The binder covered a mixed surface on a bacterial DUF2249 domain-containing protein: a helical stretch bearing nonpolar and acidic side chains, neighbouring strands, and loops presenting prolines, a tyrosine and several charges. The binder was an antibody Fv with heavy (HC) and light (LC) chains. All structures and binding effects described here were predicted by computer, and none was measured.

Target sequence: MSVPEQGPAARERLLDVNDLEPPEPMERALDALEQLPPGHYLRMLLHREPYLLYPLLDEDGFRFETRPGRRALFEILIWRVGDEDAERAVLASP

Starting design: VH: QVQLQQWGAGLLKPSETLSLTCAVYGGSIERVLWSWIRQPPGKGLEWIGEISQDEYTFYNPSLKSRVTMSVDTSKNQFSLKVSSVTAADTAVYFCARLGGLIVNSHVWGKGTTVTVSS VL: QSVLTQPPSASGTPGQRVSISCSGSSSNTRGLPVWWYQQLPGTAPKLLIFLNNKRPSGVPDRFSGSKSGTSASLAISGLRSEDEADYYCAAVDASTFIFVFGTGTKVTVL

Co-folded model of the target and the binder:
């Protein structure tokens, strides 16, 4: 049986921190990334671009893509460097 | 291409409320964080806060108790109020778009001089 | 108070290179992304560099930014008389999450 091609939502972990104030969005993001399963990506929803998170992601071996969002001003998709299943899912997601 | 035009009363007495408005031309106010920054005479820049079109705000803690920002999307404008002003609030006030990875163009208003009399 | 320290002044002759440092407190151990602004007398600040080393469209490549640890630097190569201005770094403060401007550096062209 072949592994089904799954849509982005099947490999997405959603972190909605849109209504939280600093420092809680960053704390929740770091916790979620520690628990991020192989082949999955995190989608963060927030009103404010997470400038302090960006260098941490680079240093800790994550890639990310920041997009204008539908549900928040910003949506940040985050996945581990070298995770091709996660990266493919990110590229296919809206 | 985006331009900011700002206005408001420039001379205030102590205890009055400062009220400034910034209009956005050549672009939409939506899906962008807008900021206010001030500069006392001969001194550096102080960030006051930011707002989005759904009025999600974040203020400098040193000013938070006296500051209110608002957005009027129908007029493509955003505004700043600072209550209970003193001489320490005398400054040039700027509205601005402070960009990041998504918004790589940055724009500032020309400034409004606000003087609080003694 | 600002937590971003800059030298109060810097100078050079036309054609020279001038560098301006911007130092954060030790609480910024992971390195903060830094912006740089130019403010000509009587005008609003103009963005020169964002996110450490990125240049907005229209900013000449003789302006460059770099970052090492908790310290950032703006370099102006090929110094011109019109570069005489005040220069500010800025960053998001790691403890308050507000946007903070540095103490400012006056650049004089001799």
């Amino acid at each position: 049986m072949s592994v089904p091609e799954q849509g982005p939502a099947a490999r997405e972990r959603l972190l909605d921190v849109n209504d939280l104030e600093p420092p809680e969005p960053m704390e929740r993001a770091l916790d979620a990334l520690e628990q991020l399963p192989p082949g999955h990506y995190l989608r963060m929803l927030l009103h404010r671009e997470p400038y302090l998170l960006y260098p941490l992601l680079d240093e800790d071996g994550f890639r990310f893509e920041t997009r204008p969002g539908r549900r928040a001003l910003f949506e940040i998709l985050i996945w581990r460097v070298g995770d091709e299943d996660a990266e493919r899912a990110v590229l296919a997601s809206p | 291409q985006v331009q900011l035009q700002q206005w408001g009363a420039g001379l205030l007495k102590p205890s009055e409320t400062l009220s400034l408005t910034c209009a956005v031309y050549g672009g939409s106010i939506e899906r962008v964080l807008w900021s206010w920054i001030r500069q006392p005479p001969g001194k550096g820049l102080e960030w006051i806060g930011e707002i989005s079109q759904d009025e999600y705000t974040f203020y400098n803690p040193s000013l938070k108790s006296r500051v209110t920002m608002s957005v009027d999307t129908s007029k493509n404008q955003f505004s700043l109020k600072v209550s209970s002003v003193t001489a320490a609030d005398t400054a040039v006030y700027f509205c601005a778009r402070l960009g990041g990875l998504i918004v790589n163009s940055h724009v500032w208003g020309k400034g409004t001089t606000v003087t609080v009399s003694s | 108070q600002s937590v971003l320290t800059q030298p109060p002044s810097a100078s050079g002759t036309p054609g020279q290179r001038v560098s301006i440092s911007c130092s954060g407190s030790s609480s910024n151990t992971r390195g903060l992304p830094v912006w740089w602004y130019q403010q000509l007398p009587g005008t609003a600040p103009k963005l020169l560099i964002f996110l450490n080393n990125k240049r907005p469209s229209g900013v000449p490549d003789r302006f460059s930014g770099s970052k090492s640890g908790t310290s950032a630097s703006l370099a102006i190569s090929g110094l011109r008389s019109e570069d005489e201005a005040d220069y500010y770094c800025a960053a998001v403060d790691a403890s308050t999450f507000i946007f903070v401007f540095g103490t400012g550096t006056k650049v004089t062209v001799l």

Numbering runs sequentially along each chain. Binder residues are marked HC or LC, and unmarked residues belong to the target.

At the start, HC E50 formed a salt bridge with R48, while HC L101 and HC I102, in the third heavy-chain binding loop (CDR-H3), lay against Y54 and the strands. The light chain covered Y51, L52 and P55, and LC R30 paired with E59. Each mutant was built from and compared with the working design, the best one found up to that point.

## Mutant 1

LC G31V, in CDR-L1, made binding less likely by the model. The glycine had only grazed P55, and with valine the complex could not be placed reliably. A branched side chain may have crowded the helix or strained the loop.

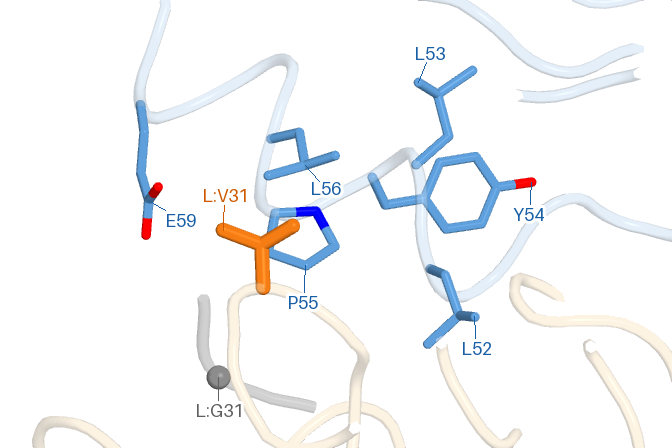
LC G31V is overlaid on the earlier pose near L52, P55 and E59, with the old side chain gray, the new one orange and target residues blue. The close-ups each come from a single predicted structure, whose polar contacts are dashed; some don't hold up in repeat predictions, and the text doesn't count them.

## Mutant 2

HC R31G + LC P33W + LC A94S was predicted more likely to bind and became the working design. In CDR-L1, the proline had rested on Y51 and P55, whereas tryptophan spanned Y54, P55 and F64. Its broad ring plausibly suited this aromatic patch, although its effect was not isolated. HC G31 gave up the arginine's hydrogen bond to the G69 backbone, and LC S94 brushed L52 as alanine had.

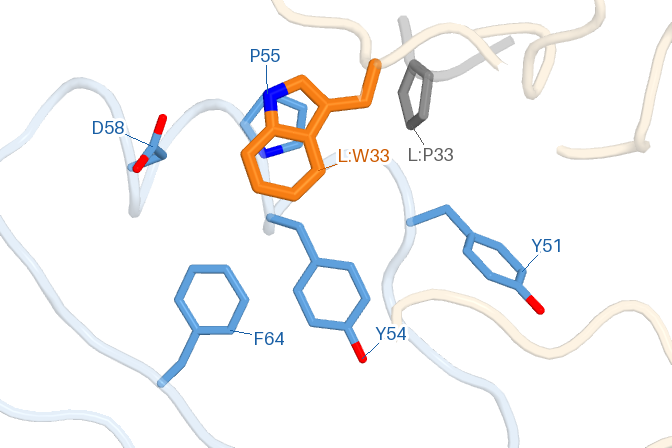
LC P33W is shown with Y51, Y54, P55, D58 and F64.

## Mutant 3

With HC E50K + LC L32E + LC W33V, the model found binding less likely. It gave no dependable structure, but the earlier contacts suggested reasons. Lysine put a positive charge where glutamate had paired with R48, and valine was probably too small to cover Y54, P55 and F64. LC L32 had been only marginally in contact with P55.

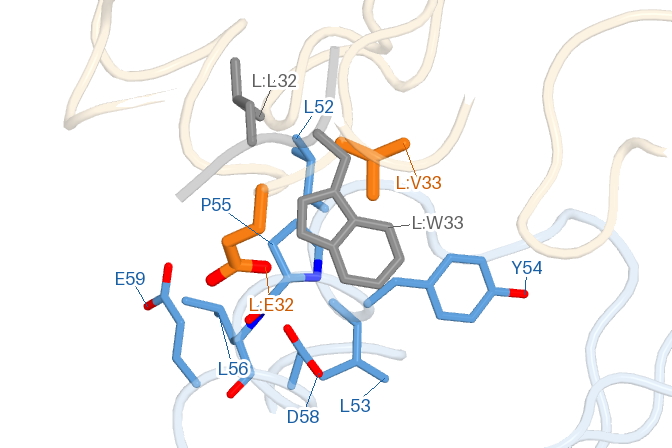
LC W33V and LC L32E are overlaid on the earlier pose near Y54, P55, D58 and E59.

## Mutant 4

HC G31E + HC Y56N lowered the predicted likelihood of binding. The CDR-H2 tyrosine had lain against H47 and R48, while asparagine scarcely reached H47. HC position 31 stayed at the fringe, near L73, so the lost aromatic surface seemed the likelier cause.

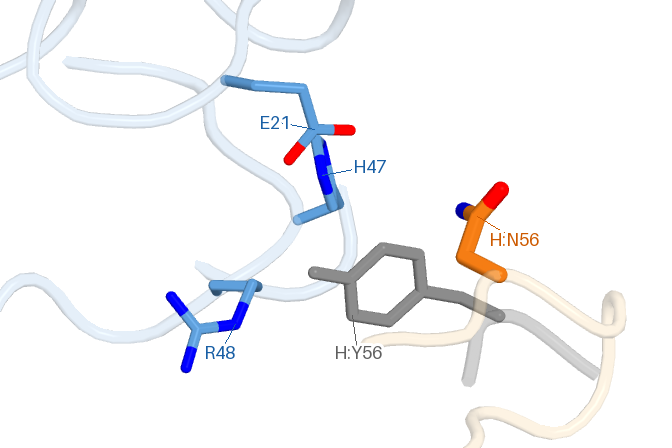
HC Y56N is shown beside E21, H47 and R48.

## Mutant 5

The single substitution HC S105R left the antibody far less likely to bind, by the model. This CDR-H3 serine had no lasting contact with the target, and the mutant had no reliable placement, so contacts did not explain the loss. The bulky, charged arginine may have disturbed the loop itself.

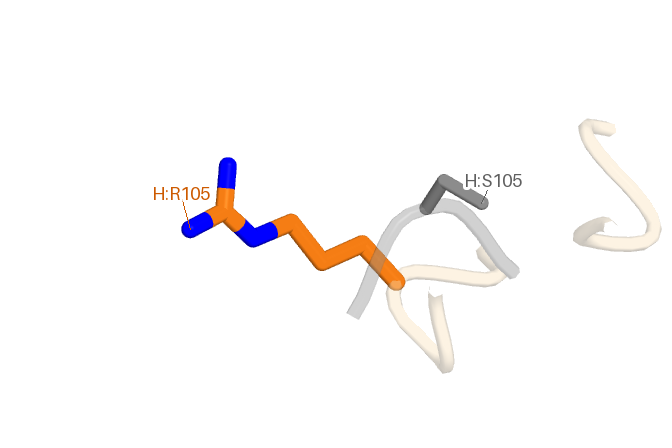
HC S105R is overlaid on the earlier pose, with no target residue near enough to draw.

## Mutant 6

For HC E50W + HC G99Y + HC L101F, binding was computed to be far less likely, and no trustworthy complex emerged. Tryptophan could not keep the salt bridge to R48, tyrosine added bulk where glycine had skimmed E49, and phenylalanine enlarged the side chain facing Y54 and F64. Lost charge pairing and crowding could both have contributed.

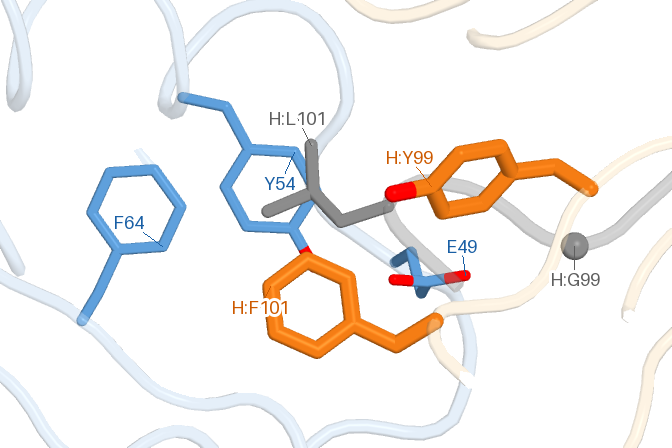
HC L101F and HC G99Y are overlaid on the earlier pose with E49, Y54 and F64.

## Mutant 7

HC G100S made binding more likely in the model and was kept. Glycine had hydrogen-bonded to E49 through its backbone, and serine also bonded to E49, bringing a small hydroxyl well suited to an acidic partner. Elsewhere, LC R30 gained packing against E59, which may have helped.

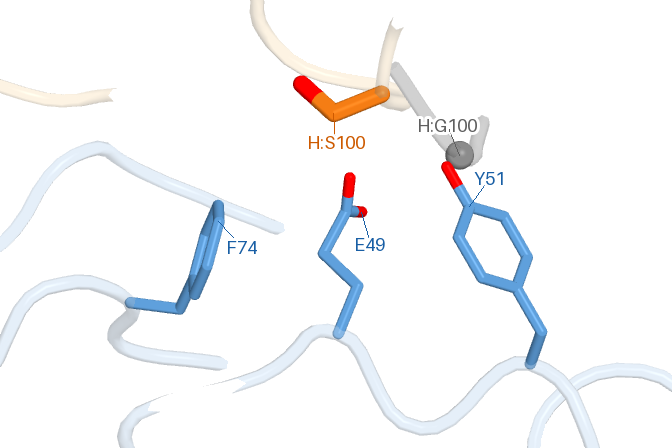
HC G100S is shown with E49, Y51 and F74.

## Mutant 8

The model rated HC L101R + LC L32A more likely to bind, and both substitutions were carried forward. Arginine retained leucine's packing on Y54 and F64 and its backbone hydrogen bond to E49. It added packing on E49, a backbone hydrogen bond to Y51 and a hydrogen bond to T66. A long nonpolar stem with a polar tip seemed to suit this mixed site, although LC A32, lightly touching L52 and P55, may have shared the credit.

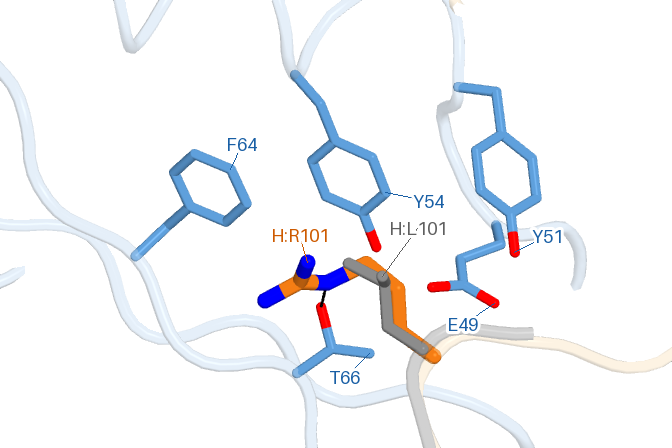
HC L101R is shown among E49, Y51, Y54, F64 and T66.

## Mutant 9

HC R101P + LC W33Y + LC F97Y was far less likely to bind, according to the model. No convincing arrangement was found once these well-connected residues were replaced. HC R101 and LC W33 had shared Y54 and F64, while LC F97, in CDR-L3, had nestled against P22, P23, M26 and L52. That nonpolar site might have accommodated a hydroxyl poorly, but the effects could not be separated.

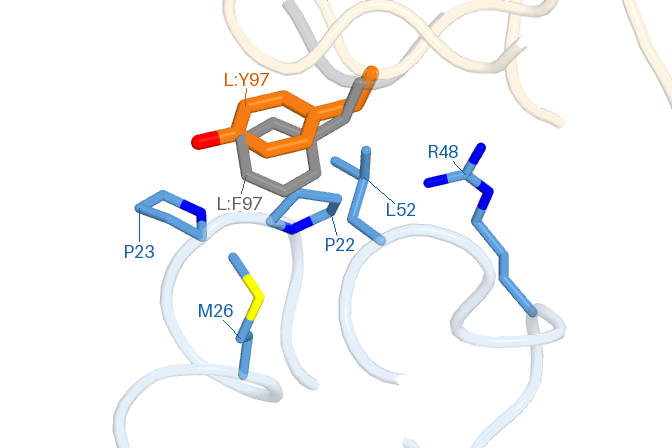
LC F97Y is shown with P22, P23, M26, R48 and L52.

## Mutant 10

After HC L33I + HC G99L + LC S95N, predicted binding became less likely. Isoleucine covered L73 and F74 as leucine had, HC L99 gained a backbone hydrogen bond to Y51, and LC position 95 remained without a steady partner. LC F97 lost its packing on M26, but the contacts otherwise offered little explanation.

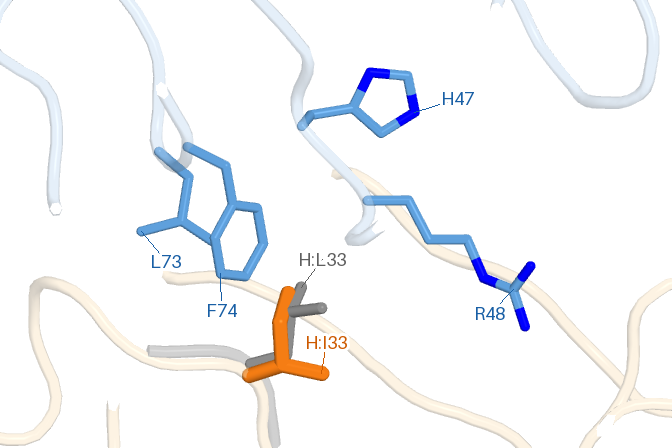
HC L33I is shown near H47, R48, L73 and F74.

## Mutant 11

LC V92I + LC D93L + LC S94G made the modelled antibody far less likely to bind, leaving its position on the target uncertain. In this stretch of CDR-L3, valine had pressed against Y51 and L52, serine had rested on L52, and aspartate had just reached it. Changing consecutive residues may have reshaped the loop that also carried LC F97.

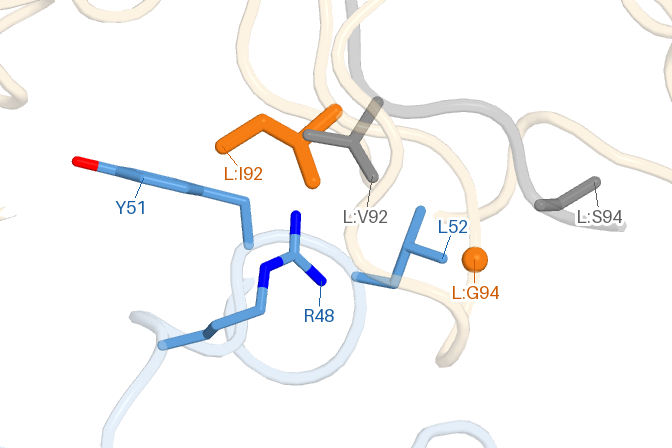
LC V92I and LC S94G are overlaid on the earlier pose with R48, Y51 and L52.

## Mutant 12

HC V32H + HC L33V + HC S52D raised the computed likelihood of binding and became the working design. HC V33 kept leucine's packing on F74 but released L73, which HC D52 now met more fully than serine had. HC H32 stayed peripheral. Nearby, HC E50 gained packing on R48, while HC Y56 lost a hydrogen bond to N18. The gain may have reflected a better fit across these loops as a group.

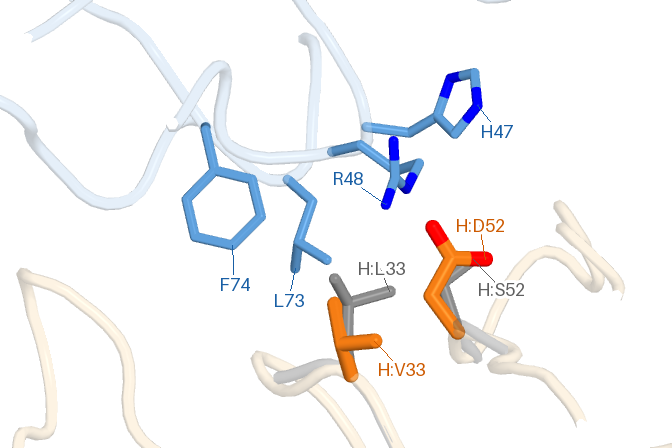
HC L33V and HC S52D are shown with H47, R48, L73 and F74.

## Mutant 13

With HC H106D + LC L51D, the antibody was more likely to bind by the model, and the pair was retained. Direct contacts did not explain this: before and after, HC position 106 had no steady partner and LC position 51, in CDR-L2, only grazed the target's Y51. The effect was perhaps indirect, since HC R101 gained packing on Y51, although it lost its hydrogen bond to T66 and LC F97 lost packing on M26.

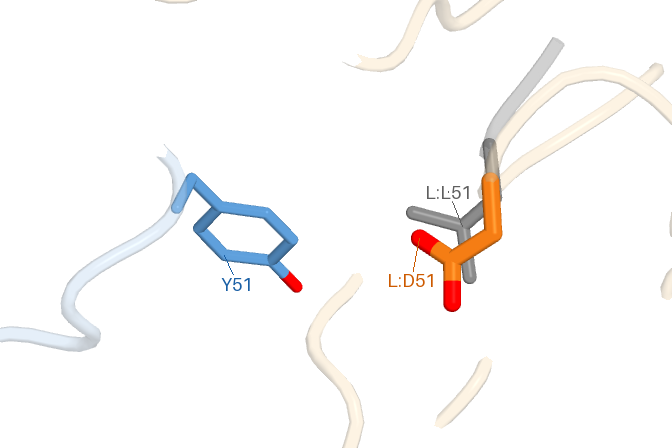
LC L51D is shown beside the target's Y51.

## Mutant 14

LC R30H + LC G31M + LC W33M was predicted less likely to bind. Histidine lost arginine's salt bridge to E59 and its packing on L56 and E59. LC M31 found no steady partner, and LC M33 merely brushed Y54, where tryptophan had covered Y51, Y54, P55 and F64. HC R101 also lost contacts with E49 and Y51, suggesting that CDR-L1 had helped to seat CDR-H3.

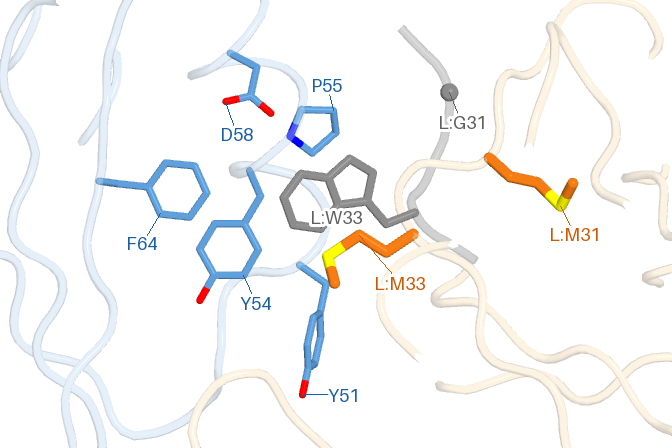
LC W33M and LC G31M are shown with Y51, Y54, P55, D58 and F64.

## Mutant 15

For HC G99R + LC R30G, the model judged binding far less likely. The new heavy-chain arginine lay against Y51, but HC R101 lost its own packing there, perhaps through competition. The light-chain glycine abandoned L56 and the E59 salt bridge. Either substitution could have driven the decline.

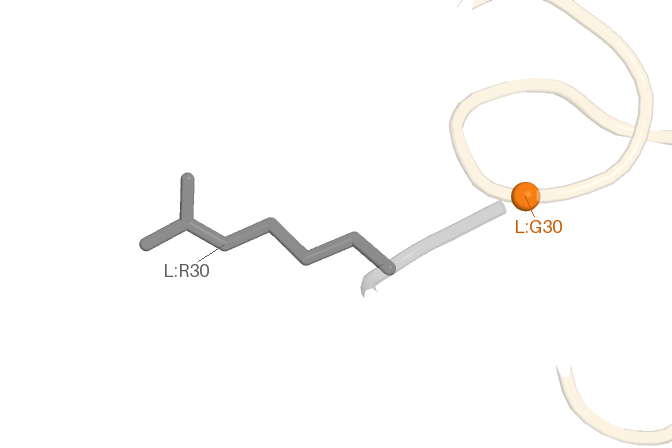
LC R30G is shown with the old binder overlaid on the new pose and no target residue near enough to draw.

## Mutant 16

LC G31V, now made in the current working design, was again less likely to bind by the model. Valine grazed E59 where glycine had grazed P55, and the antibody shifted on the target. HC V33 moved from F74 to R48 and Y51, HC D52 lost its packing on L73, and HC Y56 lost a hydrogen bond to D19. A new bond from HC E50 to Y51 apparently did not compensate. Despite its slight contact, the glycine seemed to matter for how the whole antibody sat.

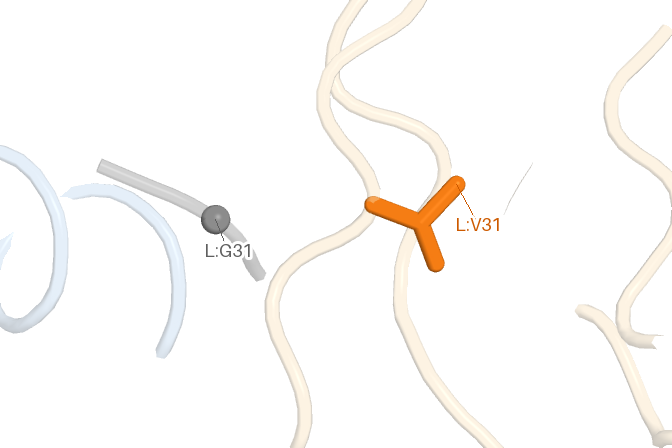
LC G31V is shown with the old binder overlaid on the new pose and no target residue within drawing range.

## Mutant 17

HC R101P + LC W33Y made binding far less likely in the prediction. Proline still lay against E49 and Y51 but lost the backbone hydrogen bonds to both, along with the packing on Y54, F64 and T66. This was consistent with its short ring and lack of a backbone NH. Tyrosine kept Y54 and P55 but gave up Y51 and F64. The pair was thus costly even without the LC F97Y of mutant 9, though neither member was tested alone.

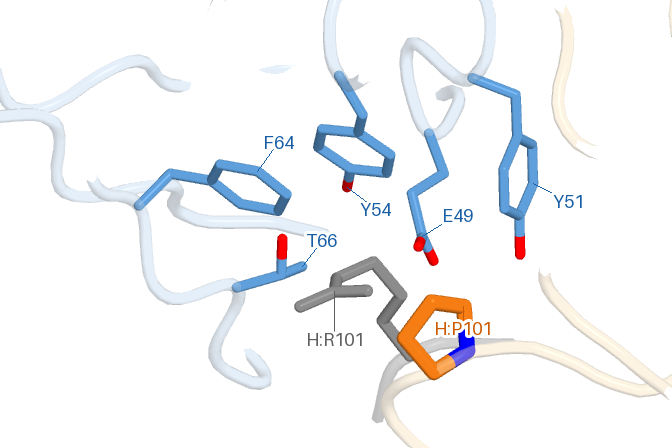
HC R101P is shown with E49, Y51, Y54, F64 and T66.

## The final design and the target's preferences

Mutant 13 was the best design overall and was predicted far more likely to bind than the start. It carried HC R31G + V32H + L33V + S52D + G100S + L101R + H106D and LC L32A + P33W + L51D + A94S.

Final design: VH: QVQLQQWGAGLLKPSETLSLTCAVYGGSIEGHVWSWIRQPPGKGLEWIGEIDQDEYTFYNPSLKSRVTMSVDTSKNQFSLKVSSVTAADTAVYFCARLGSRIVNSDVWGKGTTVTVSS VL: QSVLTQPPSASGTPGQRVSISCSGSSSNTRGAWVWWYQQLPGTAPKLLIFDNNKRPSGVPDRFSGSKSGTSASLAISGLRSEDEADYYCAAVDSSTFIFVFGTGTKVTVL

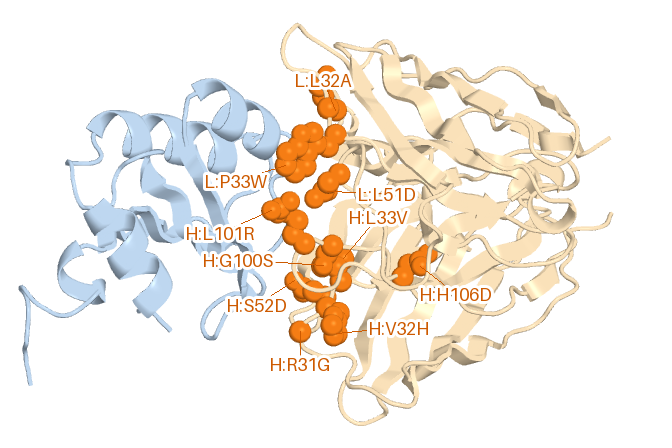
The final complex is shown with the target pale blue, the binder pale orange and side chains that differ from the start as orange spheres.

The predictions favored broad coverage of Y51, Y54 and F64, supplied by a large aromatic residue, LC W33, and a long side chain on a hydrogen-bonding backbone, HC R101. The small, polar HC S100 beside E49 was the only gain traced to a single substitution. Complementary charges flanked this center, with HC E50 facing R48 and LC R30 facing E59.

The favored design also kept aromatic rings against the target's loops: HC Y56 on H47, HC F58 on P22 and R48, LC W35 on Y51, and LC F97 on P22, P23 and L52. Aliphatic side chains filled in, with HC I102 along the strands, HC V33 on F74 and LC V92 on Y51 and L52. Of these, HC F58, HC I102 and LC W35 were never varied.

The predictions disfavored valine in place of LC G31 and arginine in place of HC S105, although neither original residue made much contact. On the less direct evidence of combined substitutions, they also disfavored breaking either salt bridge, shrinking LC W33 or HC Y56, enlarging HC G99, rewriting LC positions 92 to 94 together, and placing proline at HC position 101.